Biochemist: The target is an ASCH domain-containing protein from Sphingomonadaceae.

Target sequence: MRTCRPTYIQQPLGRLAPHGIKPARTIRFHVLMGVEDGRIALRYHQEKADGHDPVEQEYIAIEEDAVVEIHLHGDQIFFSKELDAITTKEELDGFYGALEYDGYDEKLDHYRVARFVAKHNKGGKYDTTHPFNINVDFLQQHCGGKPKWIVLTIDPDIKNPPPMRT

Starting minibinder sequence: NELTEEVIMEKSKNVGVAIRLFQELQDEYADSPKLEGFARKMLHNYLKYIIIQALGKKDPEKERFFFNEFVFYAREFLKALREQ

Structural biologist: These structures and binding effects are computed predictions, so experiments might show something different.

Biochemist: What does changing the binder's phenylalanine 66 to tyrosine do?

Structural biologist: It is predicted to impair binding. Phe66, in helix 4, rests against target Pro6. The tyrosine cannot be placed reliably, so the cause is unclear.

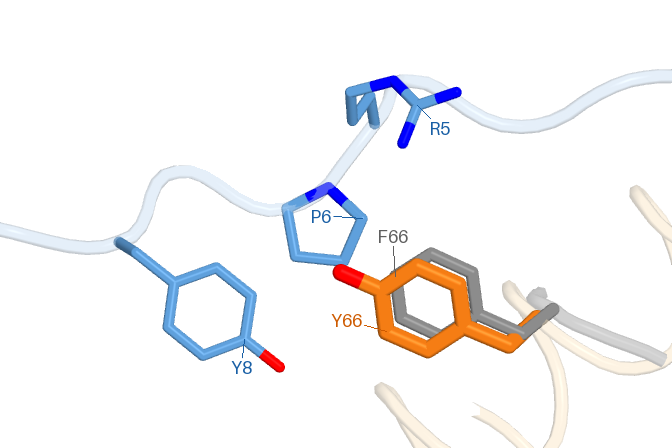
Phenylalanine 66 to tyrosine, with the old side chain gray, the new one orange, and target Arg5, Pro6 and Tyr8 blue. Each close-up shows one of several predicted models, with close polar atoms joined by dashes; the text goes by what most predictions agree on, which may be fewer bonds.

Biochemist: And glutamine 23 to threonine, in helix 2?

Structural biologist: That is predicted to improve binding, making this mutant the current lead. A hydrogen bond to the target's Gln141 backbone gives way to one with Gln140, and binder Ile19 gains contact with target Phe138.

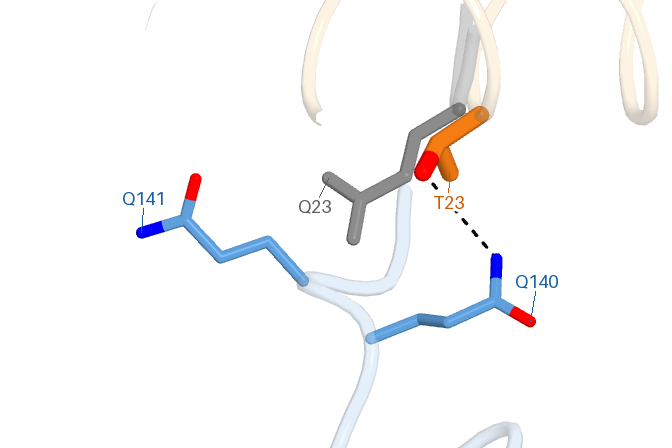
Glutamine 23 to threonine, beside target Gln140 and Gln141.

Biochemist: On that background, what about valine 15 to proline, in helix 2?

Structural biologist: The prediction is impaired binding. Val15 touches target Gly38, Arg39 and Ile40, with a backbone hydrogen bond to Gly38. Proline loses that bond, plausibly because it lacks an amide hydrogen.

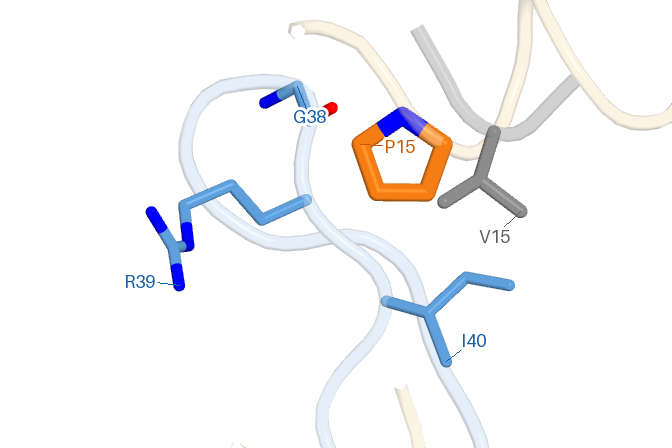
Valine 15 to proline, beside target Gly38, Arg39 and Ile40.

Biochemist: How does isoleucine 50 to arginine fare, in helix 3?

Structural biologist: It is predicted to improve binding greatly and joins the current lead. Both side chains lie against target Ile40, which arginine's long hydrocarbon stem may suit. Binder His44 and Lys48 gain hydrogen bonds to the target backbone at Val151 and Thr153, so the benefit may be indirect.

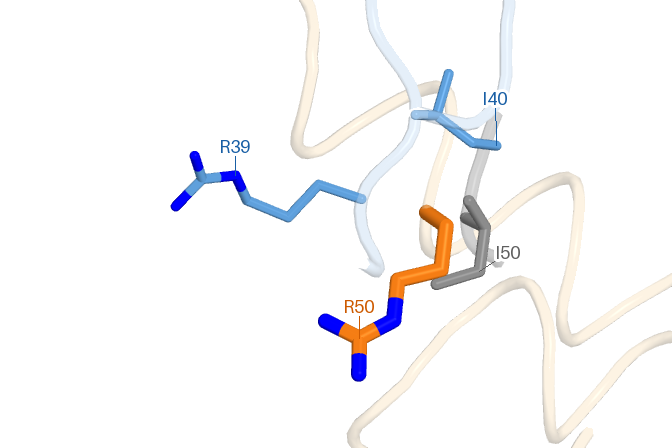
Isoleucine 50 to arginine, near target Arg39 and Ile40.

Biochemist: Suppose valine 15 to proline comes with histidine 44 to arginine?

Structural biologist: Together they are predicted to impair binding. Arg44, in helix 3, keeps histidine's contacts with target Ile150 and Val151, while proline again forfeits the bond to target Gly38.

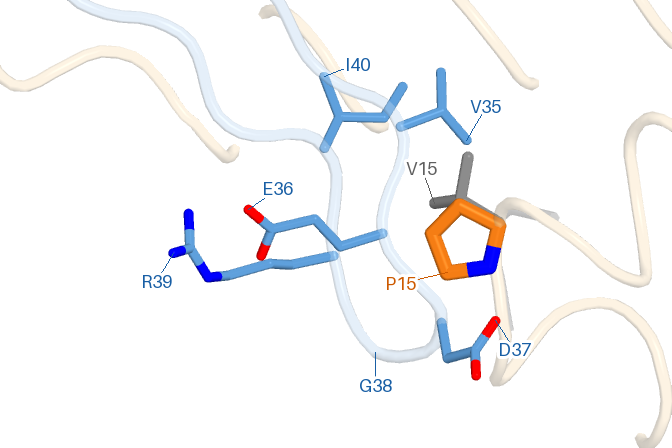
Valine 15 to proline, with target Val35 through Ile40.

Biochemist: What about histidine 44 to methionine alone?

Structural biologist: This replacement is predicted to impair binding. Methionine still touches target Ile150, but its side chain cannot donate a hydrogen bond, and the link to Val151 disappears. Binder Lys48 also loses its bond to target Thr153.

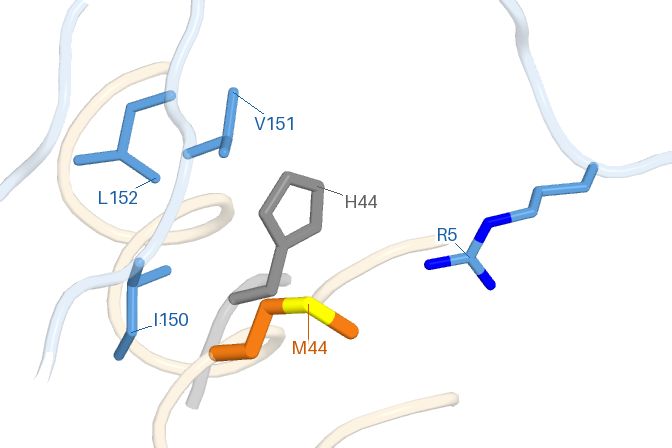
Histidine 44 to methionine, near target Ile150, Val151 and Leu152.

Biochemist: And leucine 55 to phenylalanine with asparagine 68 to aspartate?

Structural biologist: Impaired binding is predicted. Loop residue 55 keeps target Leu42 and trades Tyr44 for Ile154 and Asp155, while position 68, in helix 4, has no stable contact either way. The bonds to target Val151 and Thr153 vanish, though neither replacement can be blamed alone.

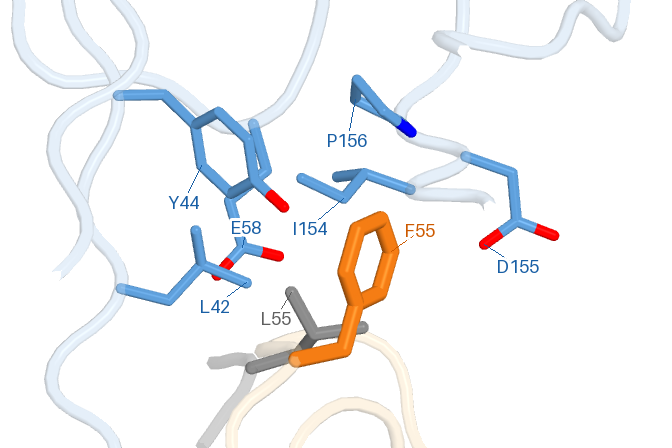
Leucine 55 to phenylalanine, among target Leu42, Tyr44, Ile154 and Asp155.

Biochemist: How about histidine 44 to lysine?

Structural biologist: Lysine is predicted to impair binding too. Contact with target Ile150 survives but the Val151 and Thr153 bonds do not, suggesting a looser fit along that strand.

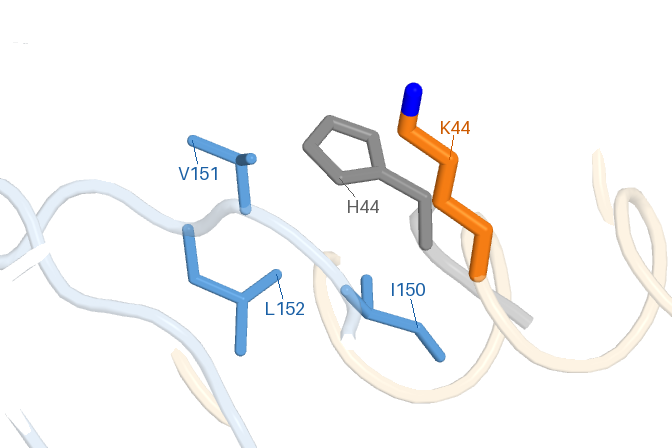
Histidine 44 to lysine, beside target Ile150, Val151 and Leu152.

Biochemist: What happens with leucine 47 to tyrosine plus arginine 50 to glutamine, both in helix 3?

Structural biologist: They are predicted to impair binding severely. Residue 47 shifts from target Phe138 and Leu152 to Ile40 and Ile150, while residue 50 stays against Ile40. Binder Ile19 also loses target Phe138. Tyrosine may fit this hydrophobic patch poorly, but removing arginine could matter too.

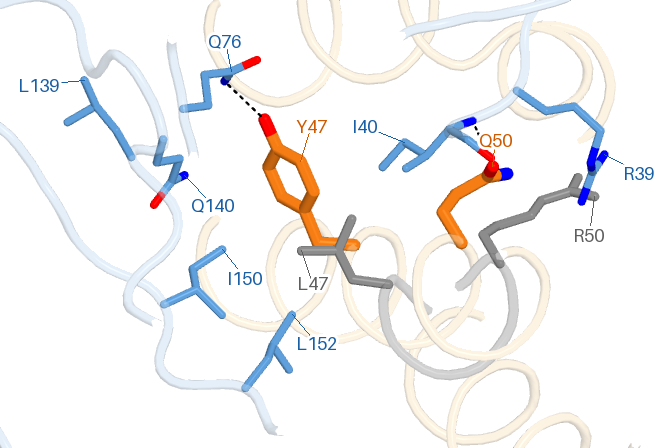
Leucine 47 to tyrosine and arginine 50 to glutamine, near target Ile40, Ile150 and Leu152.

Biochemist: And glutamate 69 to aspartate, in helix 4?

Structural biologist: Binding is predicted to be impaired. Glu69 has no persistent contact in the current lead, and aspartate only grazes target Arg2 and Arg5. Losses elsewhere, including binder His44's hydrogen bond, may matter more.

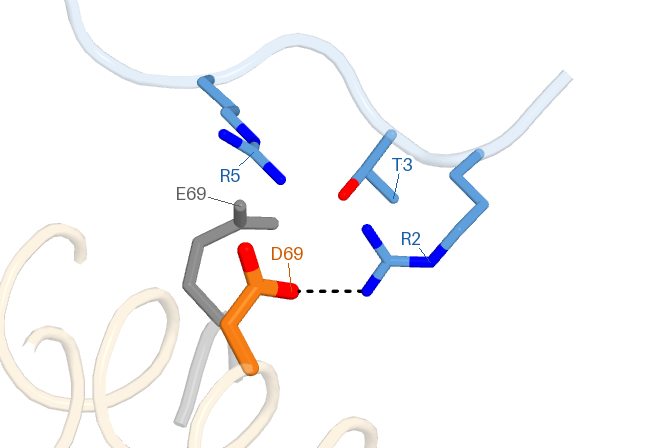
Glutamate 69 to aspartate, near target Arg2, Thr3 and Arg5.

Biochemist: What does isoleucine 51 to leucine do, in helix 3?

Structural biologist: It is predicted to impair binding. The side chain leaves target Met33 and Ile40 for Leu152. Both residues are hydrophobic and equal in size, so branching probably matters.

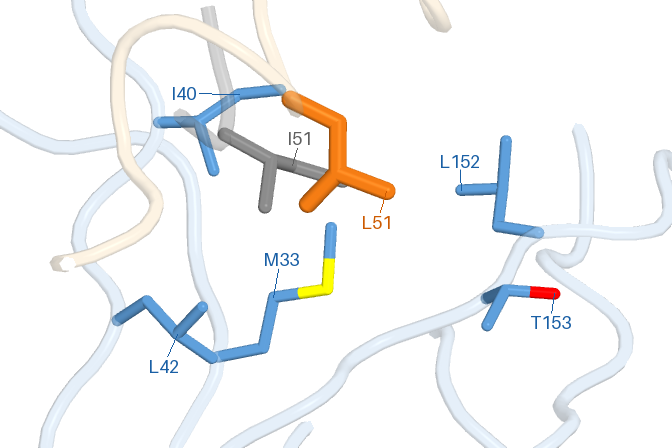
Isoleucine 51 to leucine, among target Met33, Ile40 and Leu152.

Biochemist: And histidine 44 to arginine together with isoleucine 51 to leucine?

Structural biologist: That pair is also predicted to impair binding. Arg44 keeps target Ile150 but loses the Val151 bond, and Leu51 meets target Ile154 instead of Met33 and Ile40.

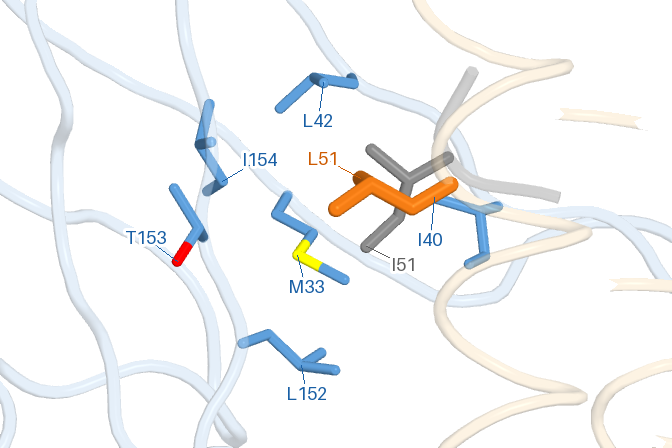
Isoleucine 51 to leucine, with target Met33, Ile40 and Ile154.

Biochemist: What about asparagine 14 to tyrosine, in the loop before helix 2?

Structural biologist: The prediction is impaired binding. Asparagine skims target Gly38, and tyrosine adds only a glancing contact with Asp37. Binder Val15 loses its backbone bond to Gly38, a plausible cause.

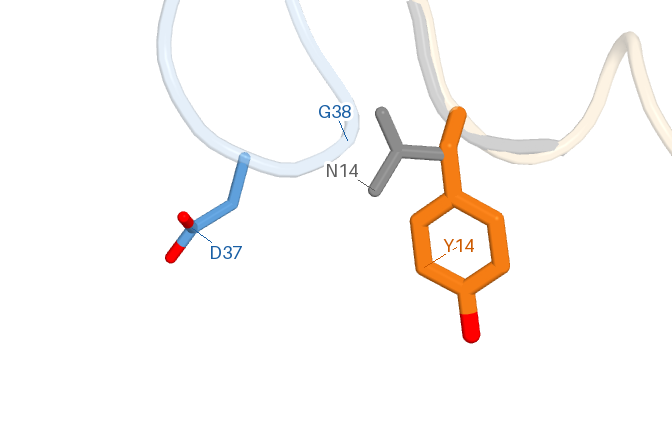
Asparagine 14 to tyrosine, beside target Asp37 and Gly38.

Biochemist: How does aspartate 27 to tryptophan fare alongside lysine 57 to tyrosine?

Structural biologist: This mutant is predicted to impair binding sharply. Two salt bridges disappear, from Asp27 in helix 2 to target Lys148 and from loop residue Lys57 to target Asp157. Tryptophan lies against target His142, Gly145, Lys146 and Lys148, and tyrosine hydrogen-bonds to target Asp155, apparently without compensating.

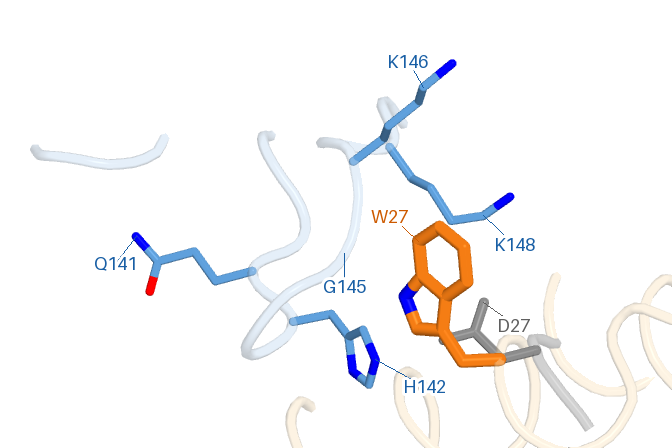
Aspartate 27 to tryptophan, near target His142, Gly145, Lys146 and Lys148.

Biochemist: And glutamate 69 to arginine?

Structural biologist: Predicted binding is essentially unchanged, so the current lead stays. Arginine merely brushes target Arg5, where glutamate has no lasting contact to lose.

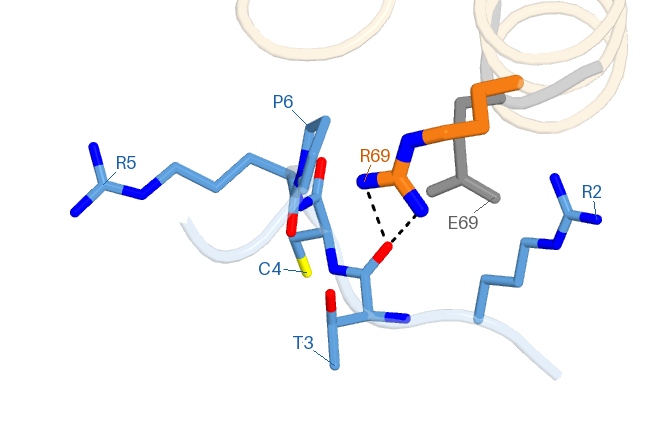
Glutamate 69 to arginine, with target Arg2 through Pro6.

Biochemist: What about lysine 48 to glutamine with leucine 55 to serine?

Structural biologist: They are predicted to improve binding, and both enter the current lead. Gln48, in helix 3, preserves lysine's contact with target Leu152 and bond to Thr153. Ser55 gives up target Leu42 and Tyr44 and scarcely reaches Glu58, while binder Lys57 gains a hydrogen bond to the target's Asp155 backbone. The loop may settle better, but neither replacement is tested alone.

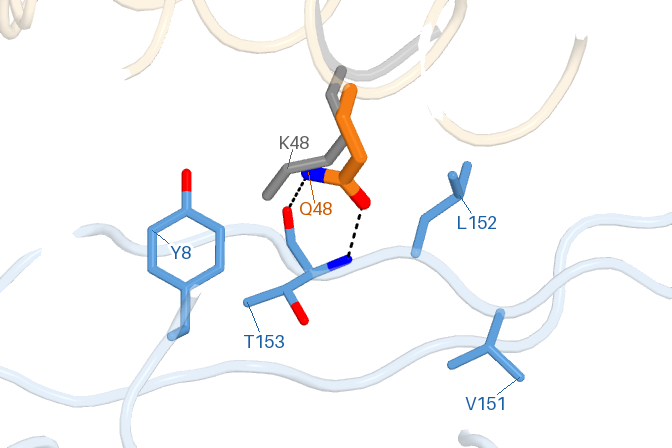
Lysine 48 to glutamine, beside target Tyr8, Val151, Leu152 and Thr153.

Biochemist: And histidine 44 to tyrosine with isoleucine 52 to valine, in helix 3?

Structural biologist: Binding is predicted to stay about the same, so neither is kept. Tyr44 exchanges target Ile150 and the Val151 bond for Leu152, and residue 52 grazes target Tyr8 either way. New links from binder Ser55 and Lys62 to target Glu58 and Asp155 may offset the loss.

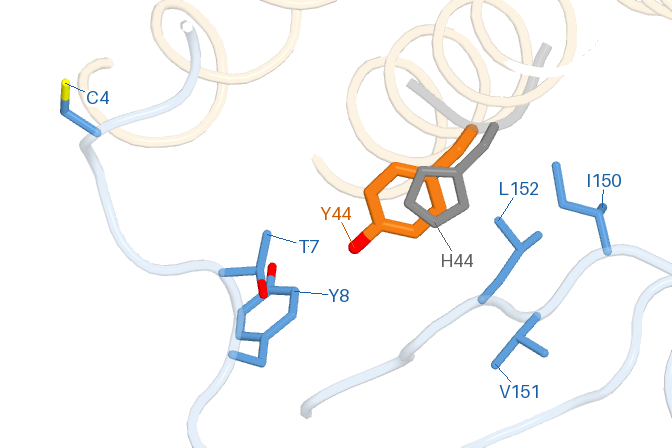
Histidine 44 to tyrosine, near target Ile150, Val151 and Leu152.

Biochemist: Which design comes out best overall?

Structural biologist: The one carrying Thr23, Gln48, Arg50 and Ser55. It is predicted to bind far better than the start, with a confidently modelled interface.

Its sequence: NELTEEVIMEKSKNVGVAIRLFTELQDEYADSPKLEGFARKMLHNYLQYRIIQASGKKDPEKERFFFNEFVFYAREFLKALREQ

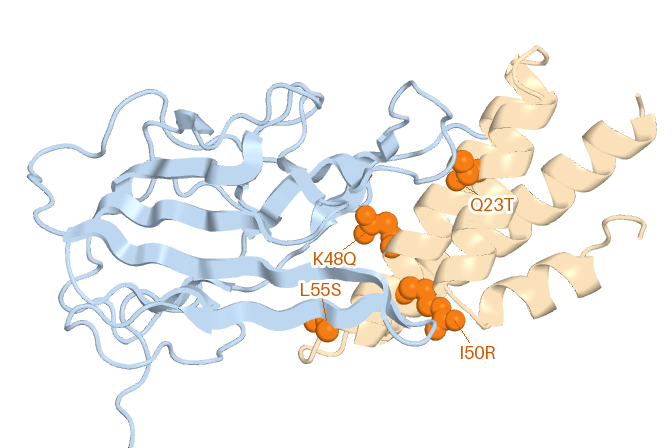
The final complex, with the target pale blue, the binder pale orange and side chains that differ from the start as orange spheres.

Biochemist: So what does this target want from a binder?

Structural biologist: The predictions favor aliphatic side chains at binder positions 15, 19, 43, 47 and 51, covering target Met33, Val35, Ile40, Phe138, Ile150 and Leu152, with arginine at binder position 50 against Ile40. Around that patch, they favor hydrogen bonds from the binder's Val15 backbone, Thr23, His44 and Gln48 to target Gly38, Gln140, Val151 and Thr153, respectively. Acidic Asp27 and basic Lys57 on the binder pair with target Lys148 and Asp157.

On the binder, the predictions argue against proline at 15, tyrosine at 14 or 66, methionine or lysine at 44, leucine at 51 and aspartate at 69. The largest predicted losses come from pairing Tyr47 with Gln50, and from replacing both Asp27 and Lys57 with aromatics.